# Minibinder interface with an SH3b domain-containing protein

An arginine projects from a patch of glycine-rich strands on the target, an SH3b domain-containing protein from Hyphomicrobiales. All structures and binding effects here are model predictions, and experiments might show otherwise.

Target sequence: MRNIRAFLAAIALGAAAIAATGNTAQAAVTSVTTANVNLRAGPSTSYPAVTTVPAGTAVATYGCTSGYGWCDVSFGTYRGWMSSSYLQTVYNGRPVVVTPAVAPAVGITVVNFNRAYWDRYYRAYPWYAQWNRYPAGAAAVRGGTVAGPNGTVARGGAIVGPAGNHVRGGAVTGPDGNTVRGGTVCGPHGCAQGAVGPNGGIWHR

Starting minibinder, 79 residues: SETLIMTIHRETLKDVAKEFVPALRGKEGDLSADEMRAGVRVIAKVFGFEDETARARVEVSDNPDDPDHVILRITRVPL

The two are predicted to dock like this:
């Protein structure tokens, strides 16, 4: 009876300890690179290289994207994302390729790349301000060109944000080559619009 | 080069800048003149003033007749 209560209390404490570690500082797993590989500012080849890491280098691995294609690592003072194809983790003294089957067993979890990650590590880099030029930061832009039967050509576009602000507009070129440009900006305070053509054309008042 | 002149609510321009200019996303408080101009450049790009053949020159100024609004000036400058 007393041993059963002590045993159940130890299990409850162990379960509470596991839950508490889920909310603490990020743990890292040692991995080794298998080739000279870029450490990138995000989880794709579209992101700028932070540095190049030599083959055979031990790196700290903090987690990977869903699907385990890219992993968050540190190399010296650098932090960034590396293709898992070039990472082997040390498990029981042996190198093991980082895969979905292996990663949980060695303590490599799913982690996210977002603006907070970018802001935390990249403020000193020359491309830091260009977040919107890379896949995770690109605004939704819609556009196209339409030609009319009389040689009229219209180009249009829109940008729409998650807060509901939007900008819509473009250019219309007539058969004589004269172009009118303008559009509409809308948000919680209403809409504003304007356009201008050749010779000072259509104005917003 | 032709210049678009239009009037927009000051808060609408701030909202555009804070939502669509990456360095300003989620920024609290008022924007500098340079930051407000960055918002105007977003508008200029969508309105067709900036593309592979041109850059936009942008200006923003107070509207002396309506303090809640600003006046935008957007000029297409061919490359």
């Amino acid at each position: 009876m007393r041993n059963i209560r002590a045993f159940l209390a130890a299990i409850a404490l162990g379960a509470a300890a596991i839950a508490a570690t889920g909310n603490t500082a990020q743990a890292a797993v040692t991995s080794v690179t298998t080739a000279n590989v870029n450490l990138r500012a995000g989880p794709s080849t579209s992101y700028p290289a932070v540095t190049t890491v030599p083959a055979g280098t031990a790196v700290a691995t903090y987690g990977c994207t869903s699907g385990y294609g890219w992993c968050d690592v540190s190399f010296g003072t650098y932090r960034g994302w590396m293709s898992s194809s070039y990472l082997q983790t040390v498990y029981n003294g042996r190198p093991v390729v980082v895969t979905p089957a292996v990663a949980p067993a060695v303590g490599i979890t799913v982690v996210n790349f977002n603006r907070a990650y970018w802001d935390r590590y990249y403020r000193a880099y020359p491309w830091y301000a260009q977040w919107n030029r890379y896949p995770a930061g690109a605004a939704a832009v819609r556009g196209g060109t339409v030609a009319g039967p009389n040689g009229t050509v219209a180009r249009g576009g829109a940008i729409v944000g998650p807060a509901g602000n939007h900008v819509r507009g473009g250019a219309v070129t007539g058969p004589d080559g004269n172009t009118v440009r303008g559009g509409t900006v809308c948000g919680p305070h209403g809409c504003a619009q304007g356009a201008v053509g050749p010779n000072g054309g259509i104005w917003h008042r | 080069s032709e210049t678009l002149i239009m009037t927009i609510h000051r808060e609408t321009l701030k909202d555009v800048a804070k939502e669509f200019v990456p360095a300003l996303r989620g920024k609290e408080g008022d924007l500098s003149a340079d930051e407000m101009r960055a918002g105007v450049r977003v508008i200029a790009k969508v309105f067709g003033f900036e593309d592979e053949t041109a850059r936009a020159r942008v200006e923003v100024s107070d509207n002396p007749d309506d303090p809640d609004h600003v006046i935008l000036r957007i000029t297409r400058v061919p490359l």

That arginine is target Arg181. Mutations are always in the binder, and the residues they contact belong to the target. Each design is made from the current lead, initially the starting minibinder.

## The central strands and their edges

Design 1 changes isoleucine 8 to valine and histidine 9 to serine in the first strand, and valine 46 and phenylalanine 47 to alanine in the second helix. The strand pair touches Val185, Ala192 and His189, while the helix pair meets at Val167. With these mutations, predicted binding is far weaker, and no reliable pose emerges. Trimming so many side chains probably leaves the interface underpacked.

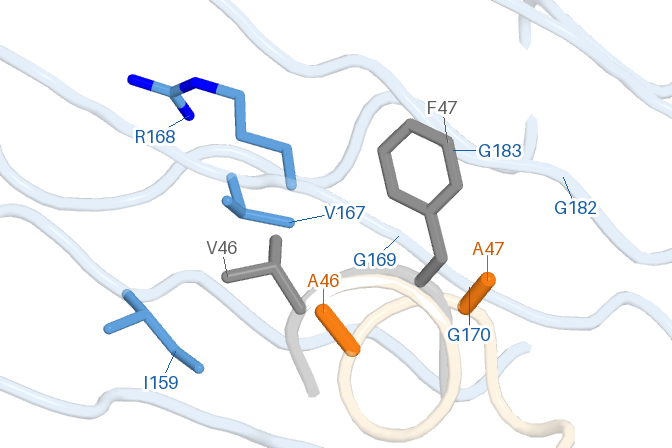
Valine 46 and phenylalanine 47 to alanine near target Ile159 and Val167, with old side chains gray, new ones orange and target residues blue. The close-ups each come from a single predicted structure, whose polar contacts are dashed; the text goes by what most predictions agree on, which may be fewer bonds.

Design 2 changes glutamate 2 to tyrosine and leucine 4 to isoleucine, where the first strand lies along target Gly194 through Pro198. Think of this pair as a large downgrade to predicted binding. Binder Ile4 keeps the same partners, while Tyr2 hydrogen-bonds to the Pro198 backbone but leaves Val196. That lost packing may contribute.

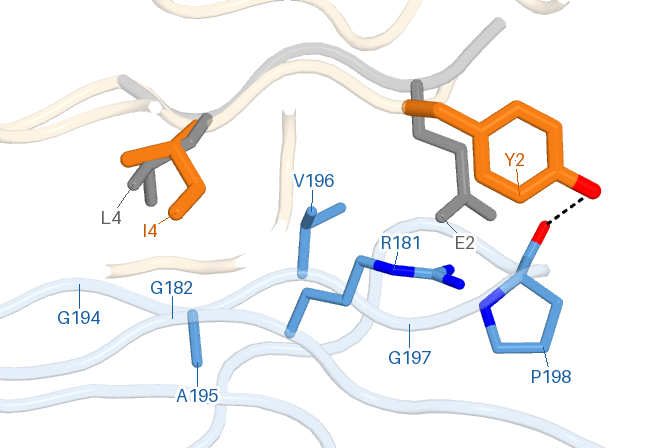
Glutamate 2 to tyrosine and leucine 4 to isoleucine beside target Gly194 through Pro198.

Design 3 combines glutamate 2 to aspartate, phenylalanine 20 to glutamine, isoleucine 43 to threonine and phenylalanine 47 to isoleucine. The originals rest on Val196, Ile159, Val185 and Val167, respectively. The modelled binder falls far short of the current lead and has no dependable placement. Adding polar groups over nonpolar target residues is a plausible cause.

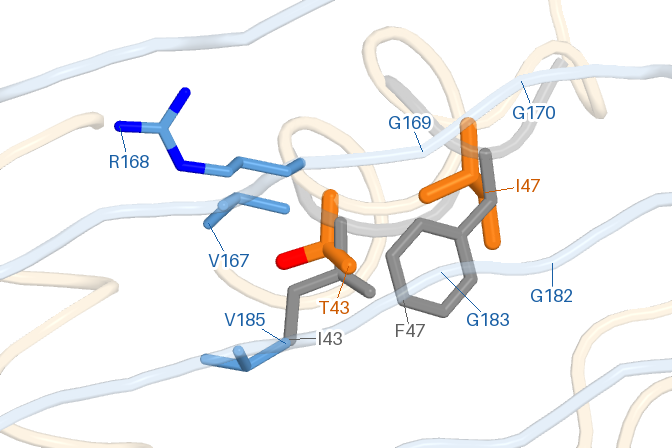
Phenylalanine 47 to isoleucine and isoleucine 43 to threonine, overlaid on the earlier pose near target Val167 and Val185.

Design 4 changes leucine 4 to glutamate, valine 16 to isoleucine, phenylalanine 20 to tyrosine and phenylalanine 49 to aspartate. Binder Leu4 and Phe49 share Val196, while Val16 touches Val167 and Phe20 covers Ile159. Predicted binding is sharply down, with the pose unresolved. Burying two carboxylates beside a valine would probably be costly.

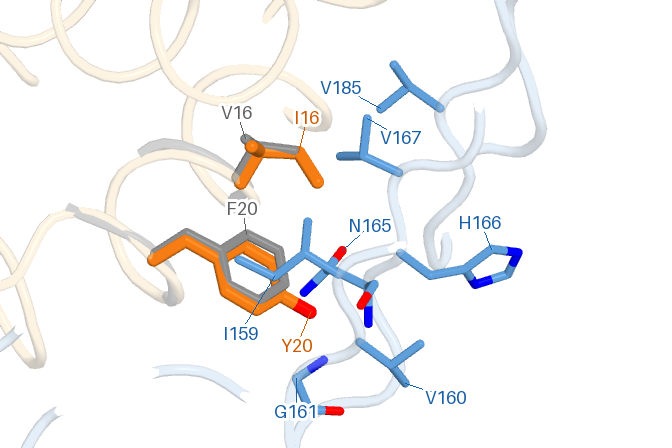
Phenylalanine 20 to tyrosine and valine 16 to isoleucine, overlaid on the earlier pose near target Ile159 and Val167.

Design 5 changes methionine 6 to tyrosine, phenylalanine 20 to serine, isoleucine 43 to valine and phenylalanine 49 to tryptophan. Their respective partners include Ala192, Ile159, Val185 and Arg181. In simulations, this variant binds far less favorably and finds no convincing position. Crowding at some positions and gaps at others may spoil the fit.

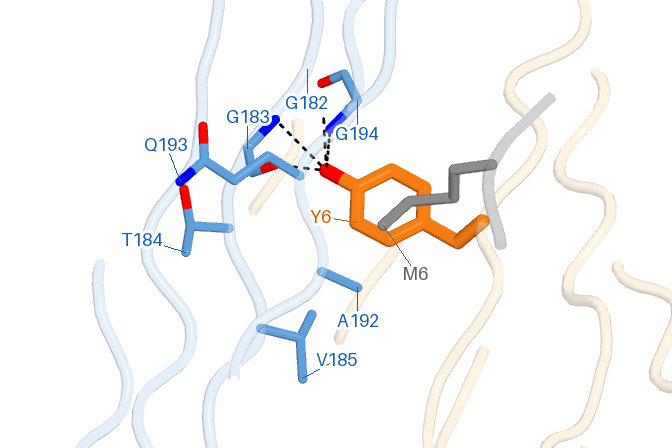
Methionine 6 to tyrosine near target Val185, Ala192 and Gln193.

## The rim and the surroundings of target Arg181

Design 6 changes arginine 25 to isoleucine and valine 42 to histidine. Binder Arg25, in a loop, has no lasting partner, and Val42 only grazes Ile159. With both mutations, the modelled binder appears to bind less tightly. Its Ile25 reaches Pro43, and its Glu19 trades Pro162 for Pro135, but these contacts do not clearly explain the decline.

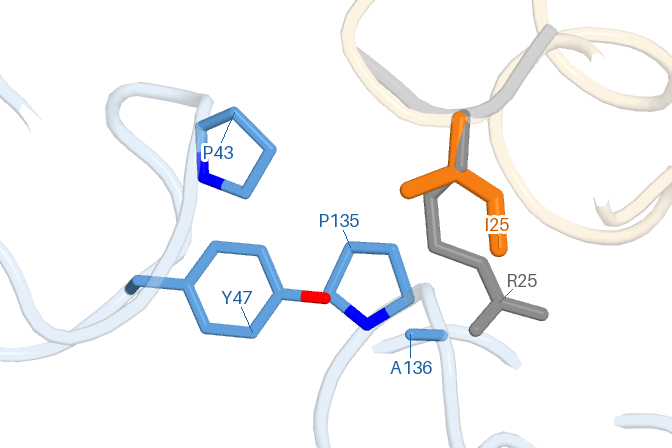
Arginine 25 to isoleucine near target Pro43 and Pro135.

Design 7 changes glutamate 2 to glutamine and threonine 12 to serine. The glutamate lies against Val196 through Pro198, and the threonine, in the first helix, brushes Val185 and His189. Consider this an upgrade to predicted binding, and the new current lead. Binder Gln2 hydrogen-bonds to Arg181 and the backbones of Thr179, Val196 and Gly197. Binder Ser12 settles against Gly187 and bonds to the His189 backbone. Unlike a carboxylate, an amide can donate hydrogen bonds, which may suit exposed backbone, though either mutation could supply the gain.

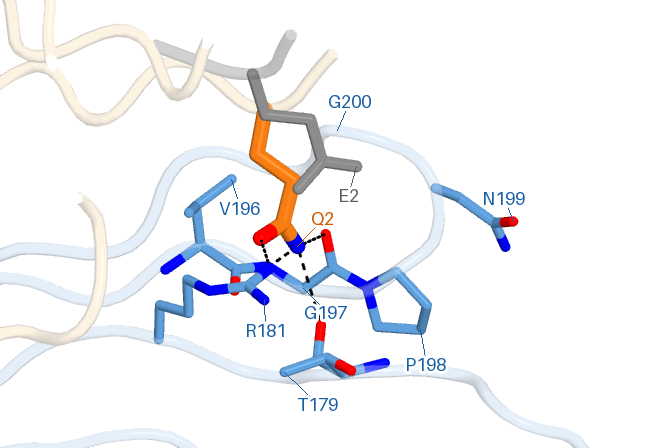
Glutamate 2 to glutamine among target Thr179, Arg181, Val196 and Gly197.

Design 8 changes glutamate 19 to phenylalanine, phenylalanine 20 to tyrosine, phenylalanine 47 to isoleucine and glutamate 52 to lysine. Binder Glu19 hydrogen-bonds to Ala163 and Asn165, both phenylalanines touch Val167, and Glu52 pairs with Arg155. The design greatly underperforms the current lead in prediction and cannot be placed reliably. Lost hydrogen bonds and a reversed charge are likely contributors.

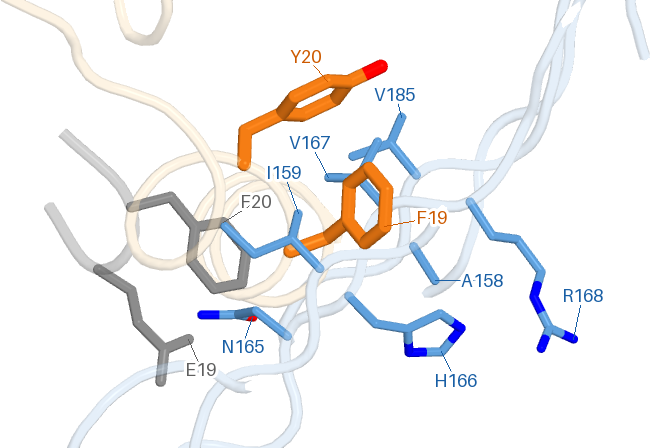
Phenylalanine 20 to tyrosine and glutamate 19 to phenylalanine, overlaid on the earlier pose near target Ile159 and Asn165.

Design 9 changes leucine 4 to methionine, phenylalanine 20 to leucine, phenylalanine 47 to threonine and glycine 48 to aspartate. The leucine touches Gly194 and Ala195, the rings flank Val167, and the glycine backbone bonds to Arg181. Predicted binding is up, making this the current lead. In a shifted pose, binder Asp48 keeps the backbone bond and forms salt bridges with Arg155 and Arg181. Binder Met4 and Thr47 meet Gly182, and Leu20 rests on Ile159 and His166. Charge pairing may outweigh the lost aromatic packing, although no mutation is tested alone.

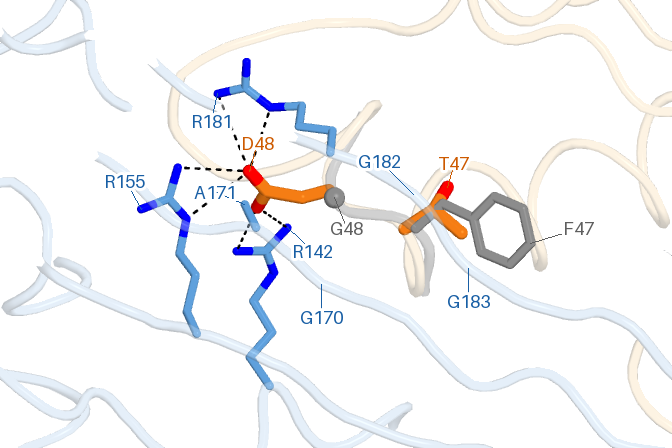
Phenylalanine 47 to threonine and glycine 48 to aspartate near target Arg155, Arg181 and Gly182.

Design 10 changes glutamate 19 to leucine, threonine 47 to tyrosine, aspartate 48 to glutamine and arginine 76 to tryptophan. In that order, the originals bond to Asn165, touch Gly182, bridge both target arginines and lie against Arg181. The computed effect is severely detrimental, leaving no trustworthy pose. Removing two polar anchors probably outweighs any relief of repulsion between binder Arg76 and target Arg181.

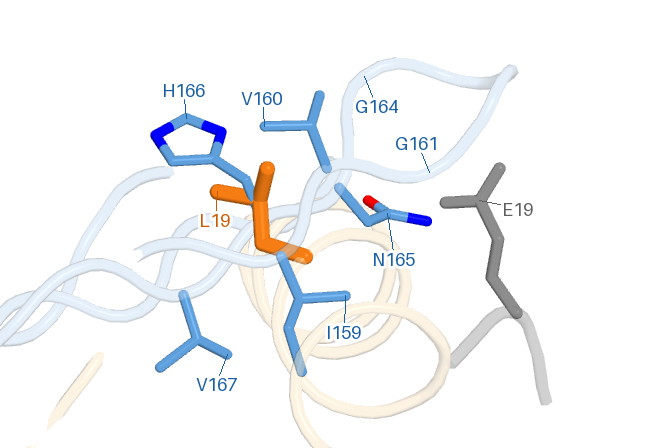
Glutamate 19 to leucine, overlaid on the earlier pose near target Gly161 and Asn165.

## The binder's loops and the adjoining core

Design 11 changes threonine 53 to arginine and leucine 79 to asparagine. The threonine touches Ala35 through Val37 and Tyr86, and the leucine backbone bonds to Asn36. In simulations, the variant binds about as favorably as the current lead, which is retained. Neither new residue holds a steady contact, suggesting that these peripheral interactions add little.

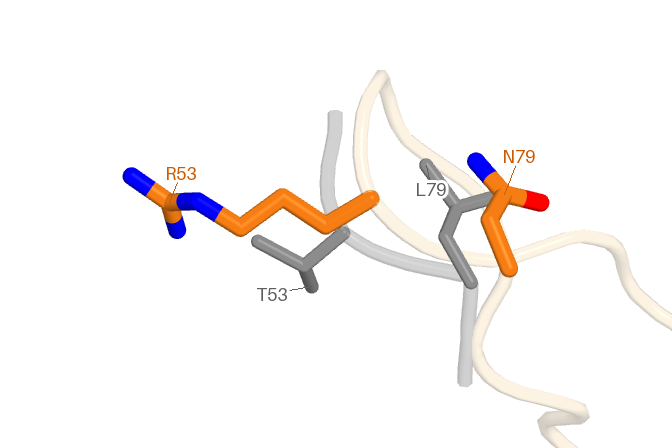
Threonine 53 to arginine and leucine 79 to asparagine, with no target residue close enough to draw.

Design 12 changes methionine 6 to glycine, isoleucine 8 to glutamate, phenylalanine 49 to leucine and aspartate 51 to glutamine. The first two share Val185, the phenylalanine covers Arg181 and Val196, and the aspartate bonds to Tyr86. With these mutations, the binder is predicted to hold far less tightly, in no definite orientation. Glycine may loosen the strand while glutamate brings charge into a nonpolar patch.

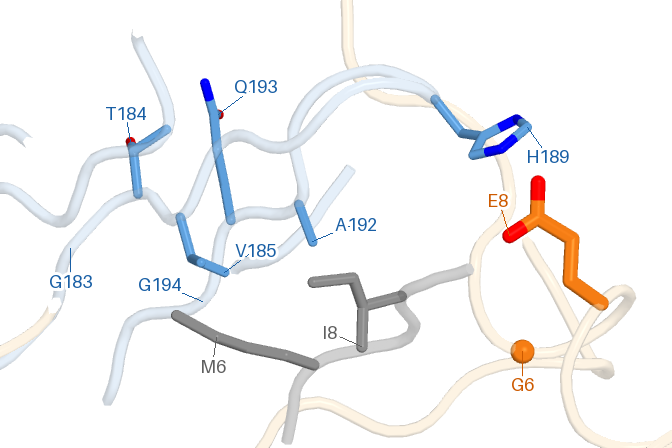
Methionine 6 to glycine and isoleucine 8 to glutamate, overlaid on the earlier pose near target Val185 and Ala192.

Design 13 reverts glutamine 2 to glutamate and aspartate 48 to glycine. Both engage Arg181, with the glutamine also bonding to target backbone and the aspartate to Arg155. Count this as a downgrade to predicted binding. Binder Glu2 gains a salt bridge to Arg181 but loses the bonds to Thr179 and Gly197, and Gly48 keeps only its backbone bond. The new bridge apparently cannot replace what is lost.

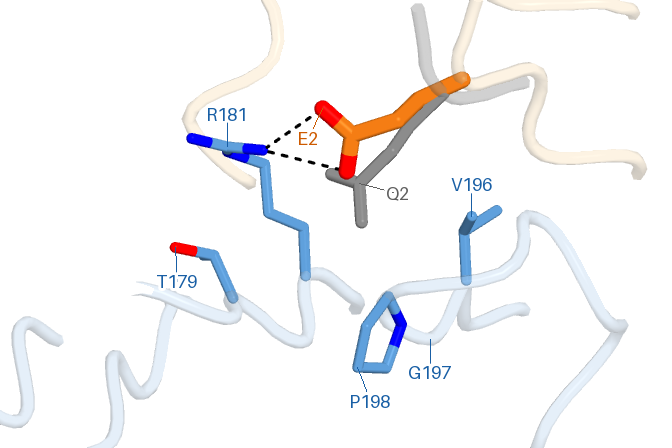
Glutamine 2 to glutamate near target Thr179, Arg181 and Val196.

Design 14 changes glutamate 52 to serine and leucine 79 to histidine. In the current lead, the glutamate pairs with Arg40 and touches Asn38 and Trp70, while the leucine backbone bonds to Asn36. The modelled binder performs much like the current lead and is not carried forward. Both positions lose their steady contacts, so this edge again looks dispensable.

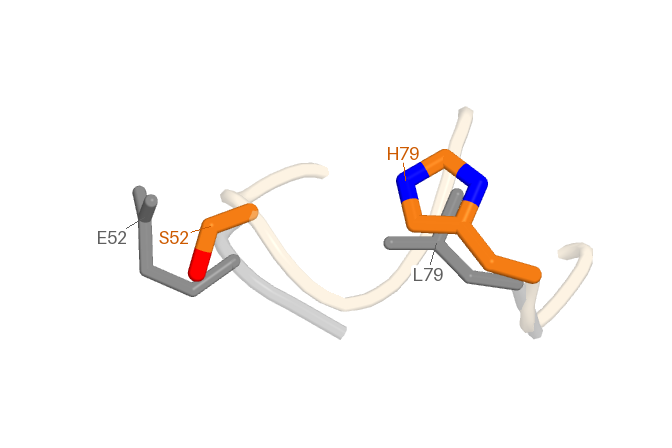
Glutamate 52 to serine and leucine 79 to histidine, with no target residue near enough to show.

Design 15 changes isoleucine 5 to glutamine, aspartate 15 to glutamate, isoleucine 43 to asparagine and glutamate 52 to asparagine. These respectively graze Ile202, touch Pro188, cover Val167 and Val185, and pair with Arg40. Predicted binding is far down, and the pose is uncertain. A polar amide at position 43, against two target valines, is a likely contributor.

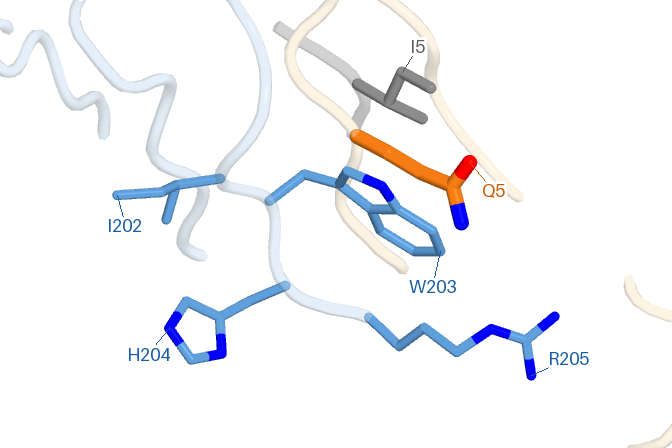
Isoleucine 5 to glutamine near target Ile202 and His204.

Design 16 changes isoleucine 8 to arginine, isoleucine 43 to alanine, threonine 53 to tryptophan and leucine 79 to alanine. Both isoleucines contact Val185, and the other two meet Asn36. The computed effect is strongly unfavorable, with no credible pose. Since positions 53 and 79 tolerate other mutations, disrupted packing around target Val185 seems the likelier cause.

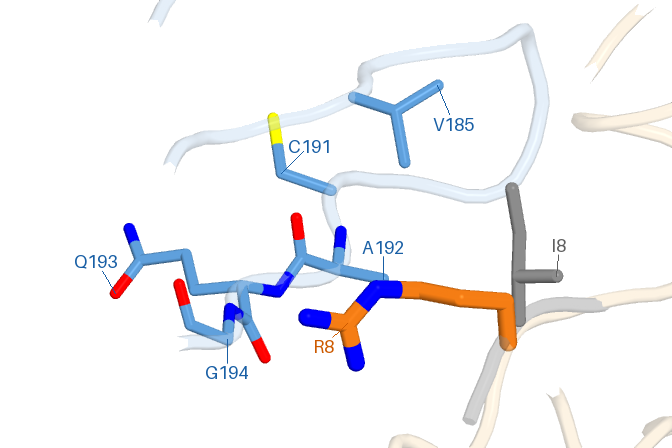
Isoleucine 8 to arginine, overlaid on the earlier pose near target Val185 and Ala192.

Design 17 changes isoleucine 5 to phenylalanine, aspartate 15 to serine, glutamate 19 to aspartate and glutamate 52 to glutamine. The originals lie by Ile202, Pro188, Asn165 and Arg40, respectively. In simulations, this variant binds about as favorably as the current lead, which stays. Binder Phe5 rests on Ile202, Ser15 bonds to Asn165, and Gln52 disengages. Binder Asp19 preserves the hydrogen bonds to Ala163 and Asn165, suggesting that a shorter acid suffices.

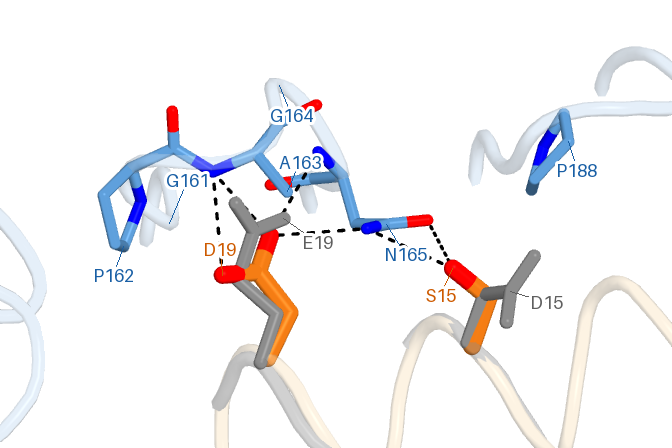
Glutamate 19 to aspartate and aspartate 15 to serine near target Ala163, Asn165 and Pro188.

## The whole interface

Design 9 is the best overall, with a confidently modelled interface and better predicted binding than the start. It carries Gln2 and Ser12 from design 7, plus Met4, Leu20, Thr47 and Asp48.

Final sequence: SQTMIMTIHRESLKDVAKELVPALRGKEGDLSADEMRAGVRVIAKVTDFEDETARARVEVSDNPDDPDHVILRITRVPL

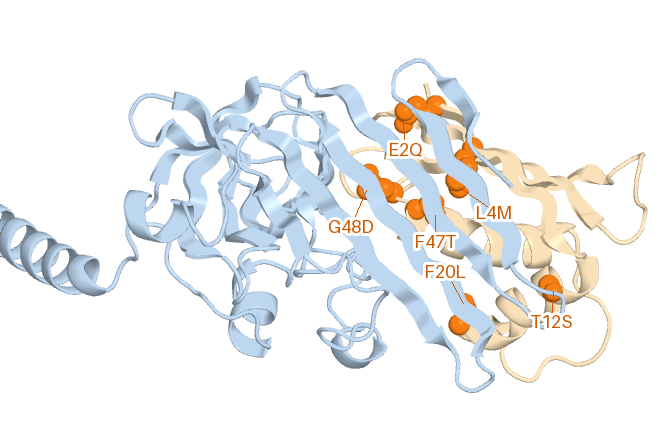
The final complex, with the target pale blue, the binder pale orange and side chains that differ from the start as orange spheres.

The predictions favor a nonpolar center, with binder Met6, Ile8 and Ile43 around target Val185, flanked by binder Met4, Leu20, Val46 and Phe49. Aromatic rings at binder positions 20 and 47 are unnecessary in this combination.

Around that center, they favor an acid at binder position 48 between target Arg155 and Arg181, either acid at 19 facing target Asn165, and glutamine at 2 and serine at 12 for bonds to target backbone. Binder positions 52, 53 and 79 appear permissive. Because mutations come in groups, these preferences are inferences. The predictions disfavor designs that put charged, polar or much smaller side chains at 6, 8 or 43, or that remove the acids at 19 and 48.